# A nanobody interface on a DUF600 family protein from Kribbella

The surface covered by the nanobody was made of an exposed β-strand, a neighbouring helical face bearing both charged and nonpolar side chains, and the loops beside them. The target was a DUF600 family protein from Kribbella, or possibly one domain of it, and the binder was a VHH of 119 residues. All structures were computed, and every effect on binding described here came from calculation rather than experiment.

Target sequence: MLEQSSEQLTEIGAAMLRAAPPGWRLLRLSATGAAGMIGTDLEIDMGDGSTDVSNTIERAGRIACDLLRAEMYQPGKGTWYNASFIVDPDSRIEAEFDYDRRPFGEQATDDLLREDQEVYPRDNELLPDWHPTKALD

Starting nanobody sequence: QVQLQESGGGLVQSGGSLRLSCAASRNDISFDAMGWYRQAPGNQRELVASITSDGSTDYVDSVKGRFTISRDIAENTVYLQMNSLNPEDTAVYYCKGERDLLRLSLFYWGKGTQVTVSS

Modelled complex:
Amino acid sequence: MLEQSSEQLTEIGAAMLRAAPPGWRLLRLSATGAAGMIGTDLEIDMGDGSTDVSNTIERAGRIACDLLRAEMYQPGKGTWYNASFIVDPDSRIEAEFDYDRRPFGEQATDDLLREDQEVYPRDNELLPDWHPTKALD
Amino acid sequence: QVQLQESGGGLVQSGGSLRLSCAASRNDISFDAMGWYRQAPGNQRELVASITSDGSTDYVDSVKGRFTISRDIAENTVYLQMNSLNPEDTAVYYCKGERDLLRLSLFYWGKGTQVTVSS
Repeated sequence: MLEQSSEQLTEIGAAMLRAAPPGWRLLRLSATGAAGMIGTDLEIDMGDGSTDVSNTIERAGRIACDLLRAEMYQPGKGTWYNASFIVDPDSRIEAEFDYDRRPFGEQATDDLLREDQEVYPRDNELLPDWHPTKALD
Repeated sequence: QVQLQESGGGLVQSGGSLRLSCAASRNDISFDAMGWYRQAPGNQRELVASITSDGSTDYVDSVKGRFTISRDIAENTVYLQMNSLNPEDTAVYYCKGERDLLRLSLFYWGKGTQVTVSS
């Protein structure tokens, strides 16, 4: 579903750039989601070699993450739980998507994960072993 | 759990009007913003209109001057008045509610209501 340019990926990159302080060298956004809940964490490599973790992207960026989860949904296959976005000084964005790790730093509640399965269902064989809805053999 | 329910969709002739409503199942949840999105077959879901708790609105260019979003905060309900409809407005319209906490956002989606505009 992302074989063509995604408006949501472009908006995520734009939100990362808007959050970047002067002197940034590389932007790294971690996004995590289940159902309608989206969390983000922005890390910024600075030109002086330090890492800035005090900035966050604005709500528009989390809206784009939520829409991207919906856009990437495939019936029976669900959508991603976690994503990593990297923006370099040439404004190029690279994205990686994770379908297998429990979202929110492994803190997602069982109730949230059940809600996610209702909205973005995966076939049982594609559910991670830790998932509360995984049927036993 | 908060559920959003759309109503007011249907079939209408080109040039006609419809009013969409979306009510939250609970009045004790305060949304920072509510809005309407639409999706036609084969397209991405796109913003149509949004309204924040302070009354600020945003519209996609193709509906400006034709559509009006409003909300009743006390009833946790958002409305979309759709005038001068044309066939390009045909889509499933989704209601959205948003709660925002610093690094965390909660987005609530309705199940959608079909709007079909015939020529």

Residues are numbered sequentially along each chain, not by an antibody scheme. In the starting model, the binder's third complementarity-determining region (CDR3) ran alongside the target's strand, with R103, S105 and F107 forming backbone hydrogen bonds to target T40, I38 and G36, respectively. Binder E98 and D100 formed salt bridges with R59 and R62 on the helical face, while framework residues W109 and Q44 reached target D66, L67 and E71.

All substitutions were made in the binder. Each variant was built on and compared with the parent sequence, meaning the best design up to that point, and its substitutions were carried forward only if it became the new parent.

## CDR3 and the target's strand

With L106->F swapped in, the binder was predicted to bind much like the parent sequence, which was retained. Leucine and phenylalanine both lay against target M37, suggesting that this flexible, nonpolar side chain could accommodate either an aliphatic or an aromatic partner.

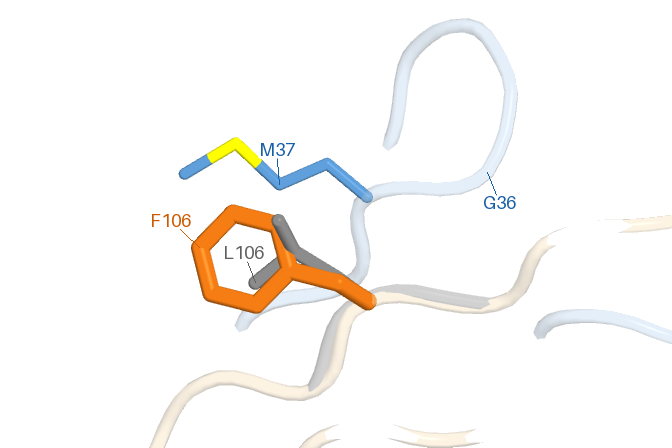
The L106->F substitution beside target G36 and M37, with the old side chain in gray, the new one in orange and target residues in blue. The close-ups each come from a single predicted structure, whose polar contacts are dashed; the text follows the consensus of the predictions, so the two can differ.

Following L102->G, the target was predicted to be bound about as well as before, and the parent stood. Position 102 hydrogen-bonded to target R62 through its backbone, which glycine could do equally well. Binder D100 ceased to pack against target R59, but the leucine side chain itself appeared dispensable.

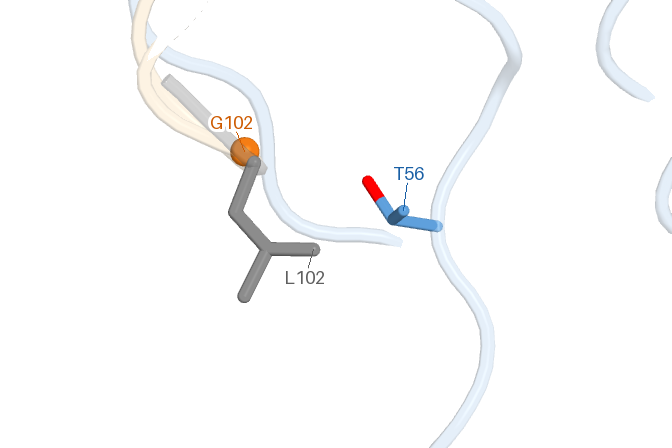
The L102->G substitution, shown with target T56.

When R103->S, L104->V and F107->W were introduced together, the prediction was for far looser binding. The variant could not be placed reliably on the target. Serine lacked the charge and reach with which R103 had paired with target D41, valine offered less surface to target M37, and tryptophan may have been too large for the site between strand and helix. Their separate effects could not be distinguished.

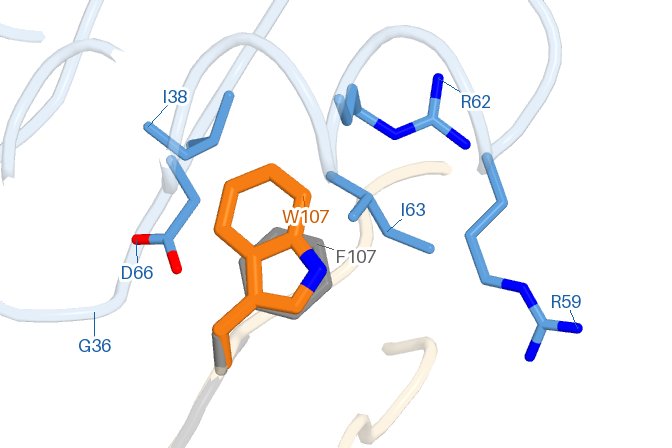
F107->W near target I38, R62, I63 and D66, with the variant laid onto the parent's pose.

Swapping in D54->G, L102->G, L104->I and L106->F gave a stronger predicted binder, which became the parent sequence. Position 54, in CDR2, made no consistent contact before or after, G102 kept the backbone bond to target R62, and I104 and F106 both rested on target M37. Isoleucine gave up the contact that leucine had made with the target's own F104. The contacts did not explain the gain. Since L102->G and L106->F had each been neutral alone, it presumably came from the other substitutions or from the combination.

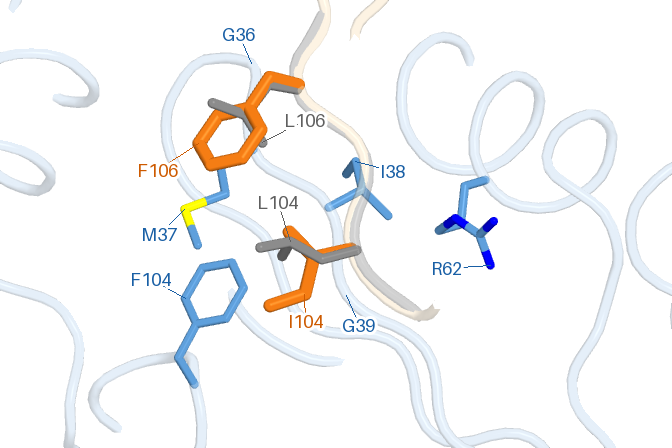
L104->I and L106->F, shown with target G36 to G39, R62 and F104.

After A33->V, D100->P, R103->P and F107->L, the target was expected to be bound far worse, and no dependable binding arrangement emerged. A33, in CDR1, had only grazed target R59, but the other positions were closely engaged. Proline could not reproduce the salt bridges of D100 or R103, and its lack of an amide hydrogen probably interfered with the pairing of residue 103 with target T40. Leucine also removed the aromatic ring at 107, so no single cause could be assigned.

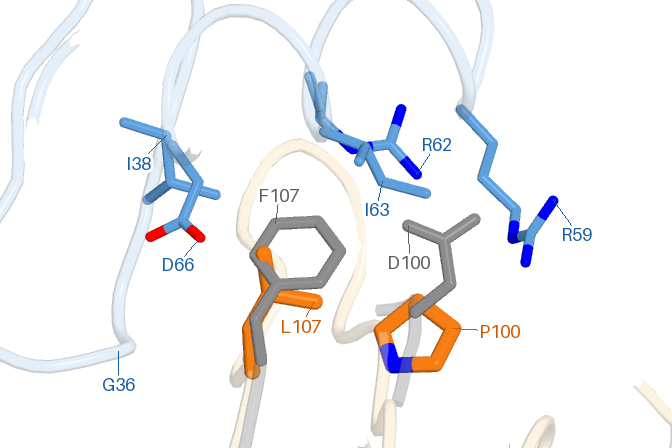
F107->L and D100->P, shown with target I38, R59, R62, I63 and D66.

Introducing S105->R alone led to much looser predicted binding. Serine had paired with the backbone of target I38 while its side chain lay against R62 and hydrogen-bonded to it. With arginine, the complex could no longer be modelled with confidence. A long, positive side chain probably suited neither the limited space nor the charge of nearby target R59 and R62.

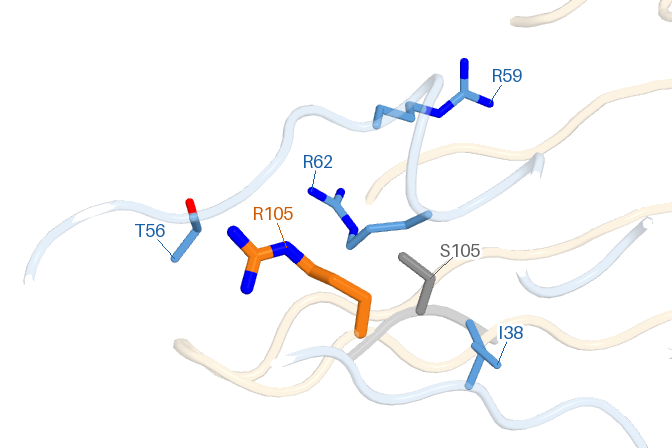
The S105->R substitution among target I38, T56, R59 and R62.

With I104->R in place, the binder ended up far weaker in the prediction. Arginine kept the contact with target M37 and additionally reached target G39 and F104, so a broader contact was not in itself an advantage. A plausible explanation was the cost of drawing a charged group out of water onto a largely nonpolar patch, where leucine and isoleucine had both been accommodated.

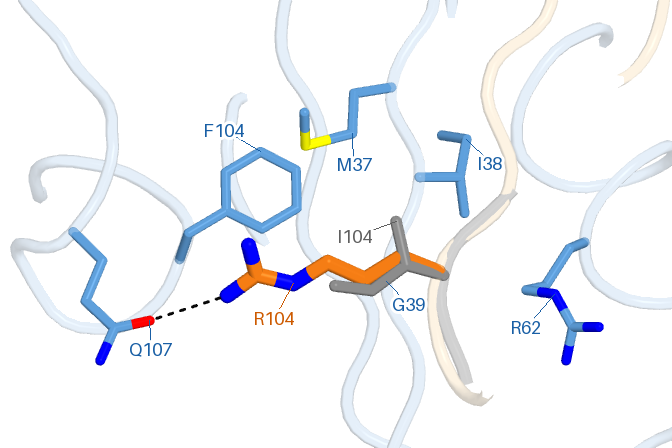
The I104->R substitution, shown with target M37, G39, F104 and Q107.

## CDR3 and the helical face

Following L101->F, the target was predicted to be bound better, and this variant became the parent sequence. Neither residue at this CDR3 position touched the target consistently, so the contacts offered no explanation. The ring may have influenced the conformation of the loop, although this remained conjecture.

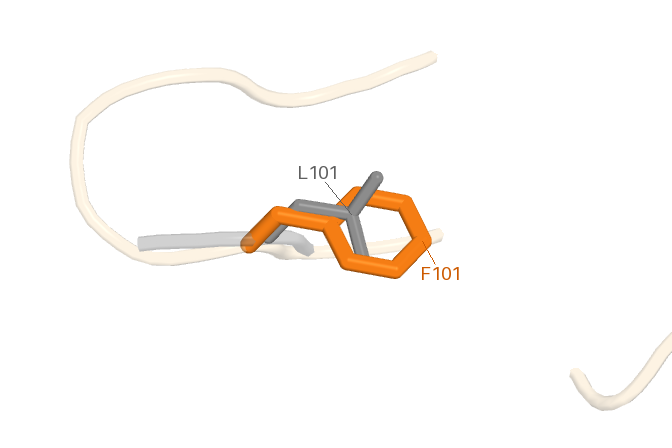
The L101->F substitution, with no target residue close enough to be drawn.

When D100->E, G102->W, S105->Y and F107->Q were introduced, the computed result was far looser binding, with no reliable placement of the binder. All the replaced residues had contacted target R62. Large rings at 102 and 105 may have crowded that arginine, while glutamine put a polar group where phenylalanine had met target I38 and I63. Any of these might have contributed, as might the longer acid at 100.

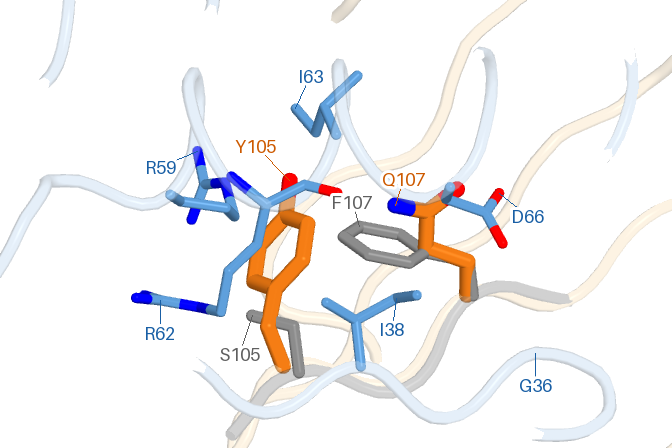
F107->Q and S105->Y near target I38, R59, R62 and I63, with the variant laid onto the parent's pose.

Swapping in A33->P, D100->Y and R103->V left a much weaker predicted binder, whose position on the target was uncertain. The variant lacked the charges that had paired D100 with target R62 and R103 with target D41. Valine was also unlikely to replace arginine's reach to target T56 and the backbone of V53, and proline may have distorted CDR1. These possibilities were not separated.

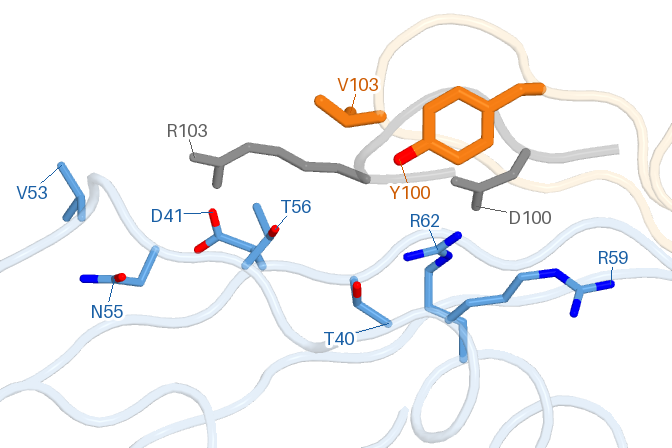
R103->V and D100->Y, shown with target T40, D41, V53, T56, R59 and R62.

After F107->M, the target was expected to be bound less well than by the parent sequence. Methionine preserved the backbone bond to target G36 and the packing against R62, I63 and D66, but it leaned on G36 and no longer touched I38. A flexible chain apparently bridged the strand and helix less effectively than a flat ring.

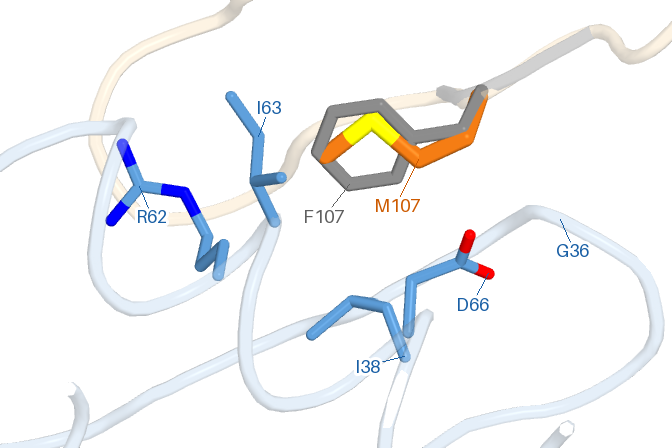
The F107->M substitution, shown with target G36, I38, R62, I63 and D66.

On introducing E98->D, D100->E and G102->L, the calculation indicated much looser binding. The salt bridges to target R59 and R62 survived, but the shorter D98 lost contact with target I63, and L102 only brushed R62, without the backbone hydrogen bond. Leucine had made that bond in the starting design, so its loss probably depended on the surrounding substitutions. Conserving charge was evidently insufficient, perhaps because the lengths of the acids also set the position of the loop.

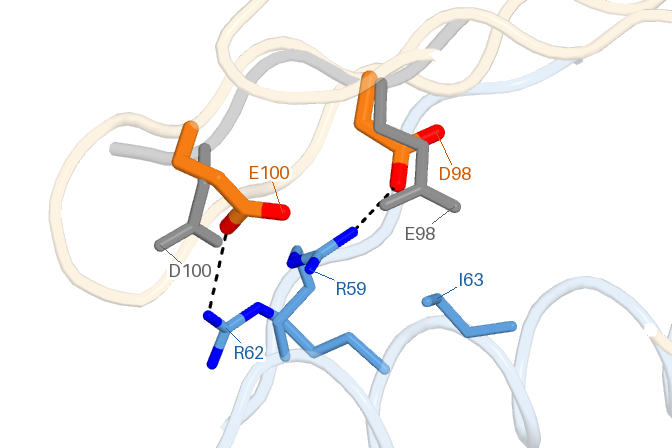
D100->E and E98->D, shown with target R59, R62 and I63.

## The surroundings of target R59 and R62

With S30->K, D32->V and T52->E swapped in, the binder ended up stronger in the prediction, and all three were carried into the parent sequence. Position 30 made no consistent contact in either form. D32 in CDR1 and T52 in CDR2 had merely skimmed target R59, whereas V32 packed against it and E52 formed a salt bridge with it. This arrangement suited an arginine, which has both a nonpolar stem and a charged tip, although no substitution was tested alone.

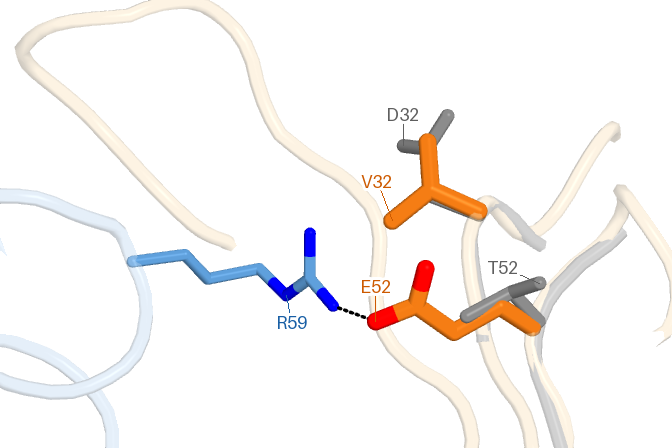
D32->V and T52->E on the binder, shown with target R59.

Following D100->S, the target was predicted to be bound worse. Aspartate had lain against target R59 and formed a salt bridge with R62, while the neutral serine made only glancing contact with either. This single substitution supported a contribution from the carboxylate at position 100.

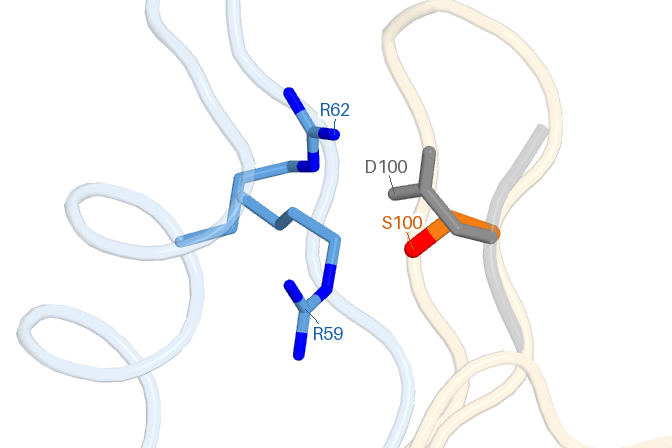
The D100->S substitution beside target R59 and R62.

When G102->E, R103->L and S105->N were introduced, far looser binding was predicted, and no convincing complex was obtained. Leucine could not maintain the salt bridge to target D41, and asparagine may have fitted poorly in serine's place beside target R62. Whatever attraction E102 might have had for the target's arginines did not compensate, but the individual effects were unresolved.

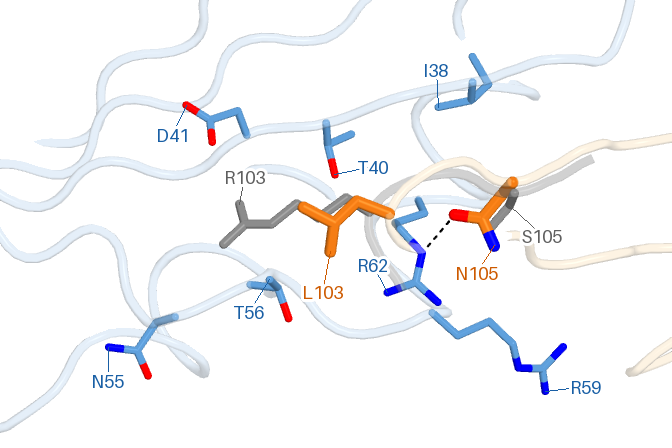
R103->L and S105->N, shown with target I38, T40, D41, T56 and R62.

## The junction of strand and helix

Swapping in V32->D, D100->E, S105->T and F107->I produced a far weaker predicted binder. E100 formed salt bridges with both target R59 and R62, and T105 kept serine's hydrogen bonds while also touching R59. However, D32 largely withdrew from R59, and I107 lost contact with target I38 and R62. In the binder's framework, Y37 no longer packed against target L67 and W109 lost its hydrogen bond to D66, suggesting that the nanobody had shifted on the helix.

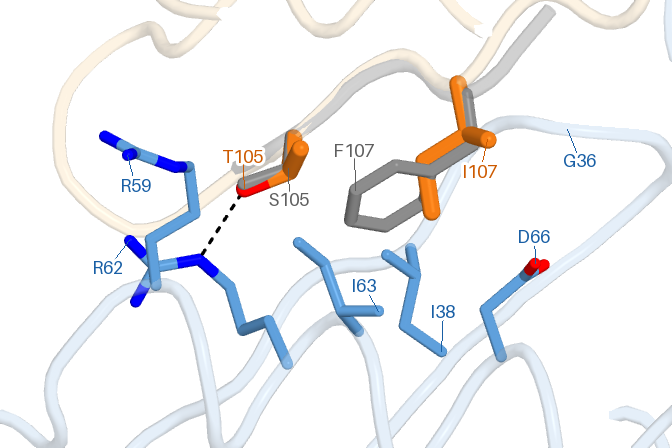
F107->I and S105->T, shown with target G36, I38, R59, R62, I63 and D66.

After F107->I alone, the target was again expected to be bound far worse than by the parent sequence. Isoleucine retained the backbone bond to target G36 and the packing against I63 and D66, but reached neither I38 nor R62. This substitution could therefore have accounted for much of the preceding result. Methionine, which still reached R62, had cost less, suggesting that shape and reach mattered here beyond hydrophobicity.

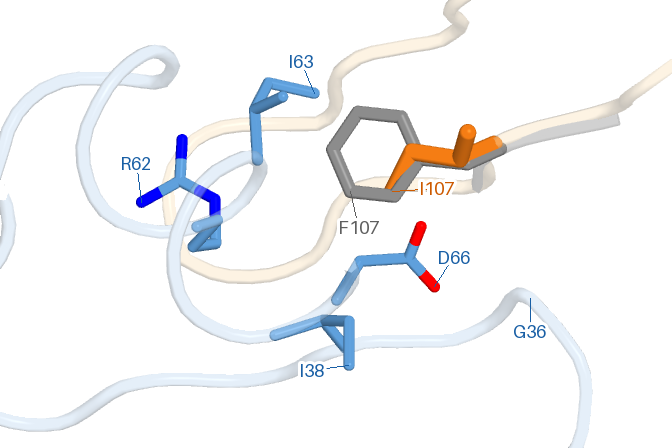
The F107->I substitution, shown with target G36, I38, R62, I63 and D66.

## The resulting design and the target's preferences

The best design overall carried S30->K, D32->V, T52->E, D54->G, L101->F, L102->G, L104->I and L106->F. It was predicted to bind far better than the starting nanobody, and its interface was modelled with confidence.

Final nanobody sequence: QVQLQESGGGLVQSGGSLRLSCAASRNDIKFVAMGWYRQAPGNQRELVASIESGGSTDYVDSVKGRFTISRDIAENTVYLQMNSLNPEDTAVYYCKGERDFGRISFFYWGKGTQVTVSS

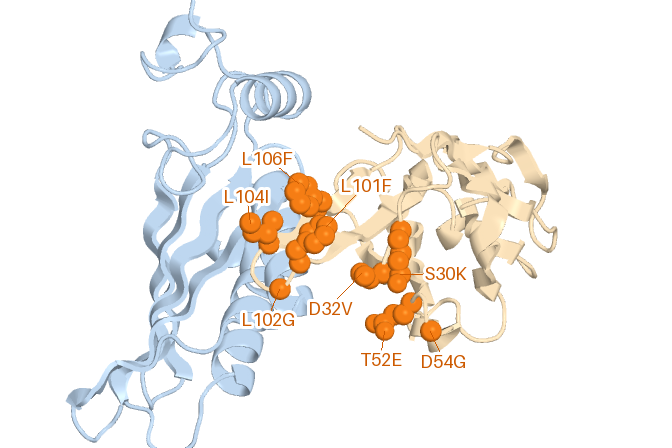
The whole final complex, with the target in pale blue, the binder in pale orange and the side chains that differ from the start as orange spheres.

The predictions favored a CDR3 that paired with the target's backbone at G36, I38 and T40 through binder positions 107, 105 and 103. Position 107 was best served by phenylalanine, spanning target I38, R62, I63 and D66, and position 105 by a small hydroxyl-bearing residue such as serine. Arginine at 103 complemented target D41, and every variant lacking it fared far worse, though each also carried other substitutions. Target M37 accepted nonpolar partners, with leucine or isoleucine at 104 and leucine or phenylalanine at 106.

On the helical face, the models favored acids around target R59 and R62, namely binder E52, E98 and D100, with V32 packed against R59. Glycine sufficed for the backbone bond at 102, framework Y37, Q44 and W109 covered the region from target D66 to E71, and phenylalanine was preferred at 101 for reasons the contacts did not reveal.

The clearest changes to avoid, according to the predictions, were arginine at 104 or 105, isoleucine or, less severely, methionine at 107, and loss of the acid at 100. Prolines at the contacting CDR3 positions, large rings at 102 or 105, and altered acid lengths at 98 and 100 were also suspect, but appeared only in combinations.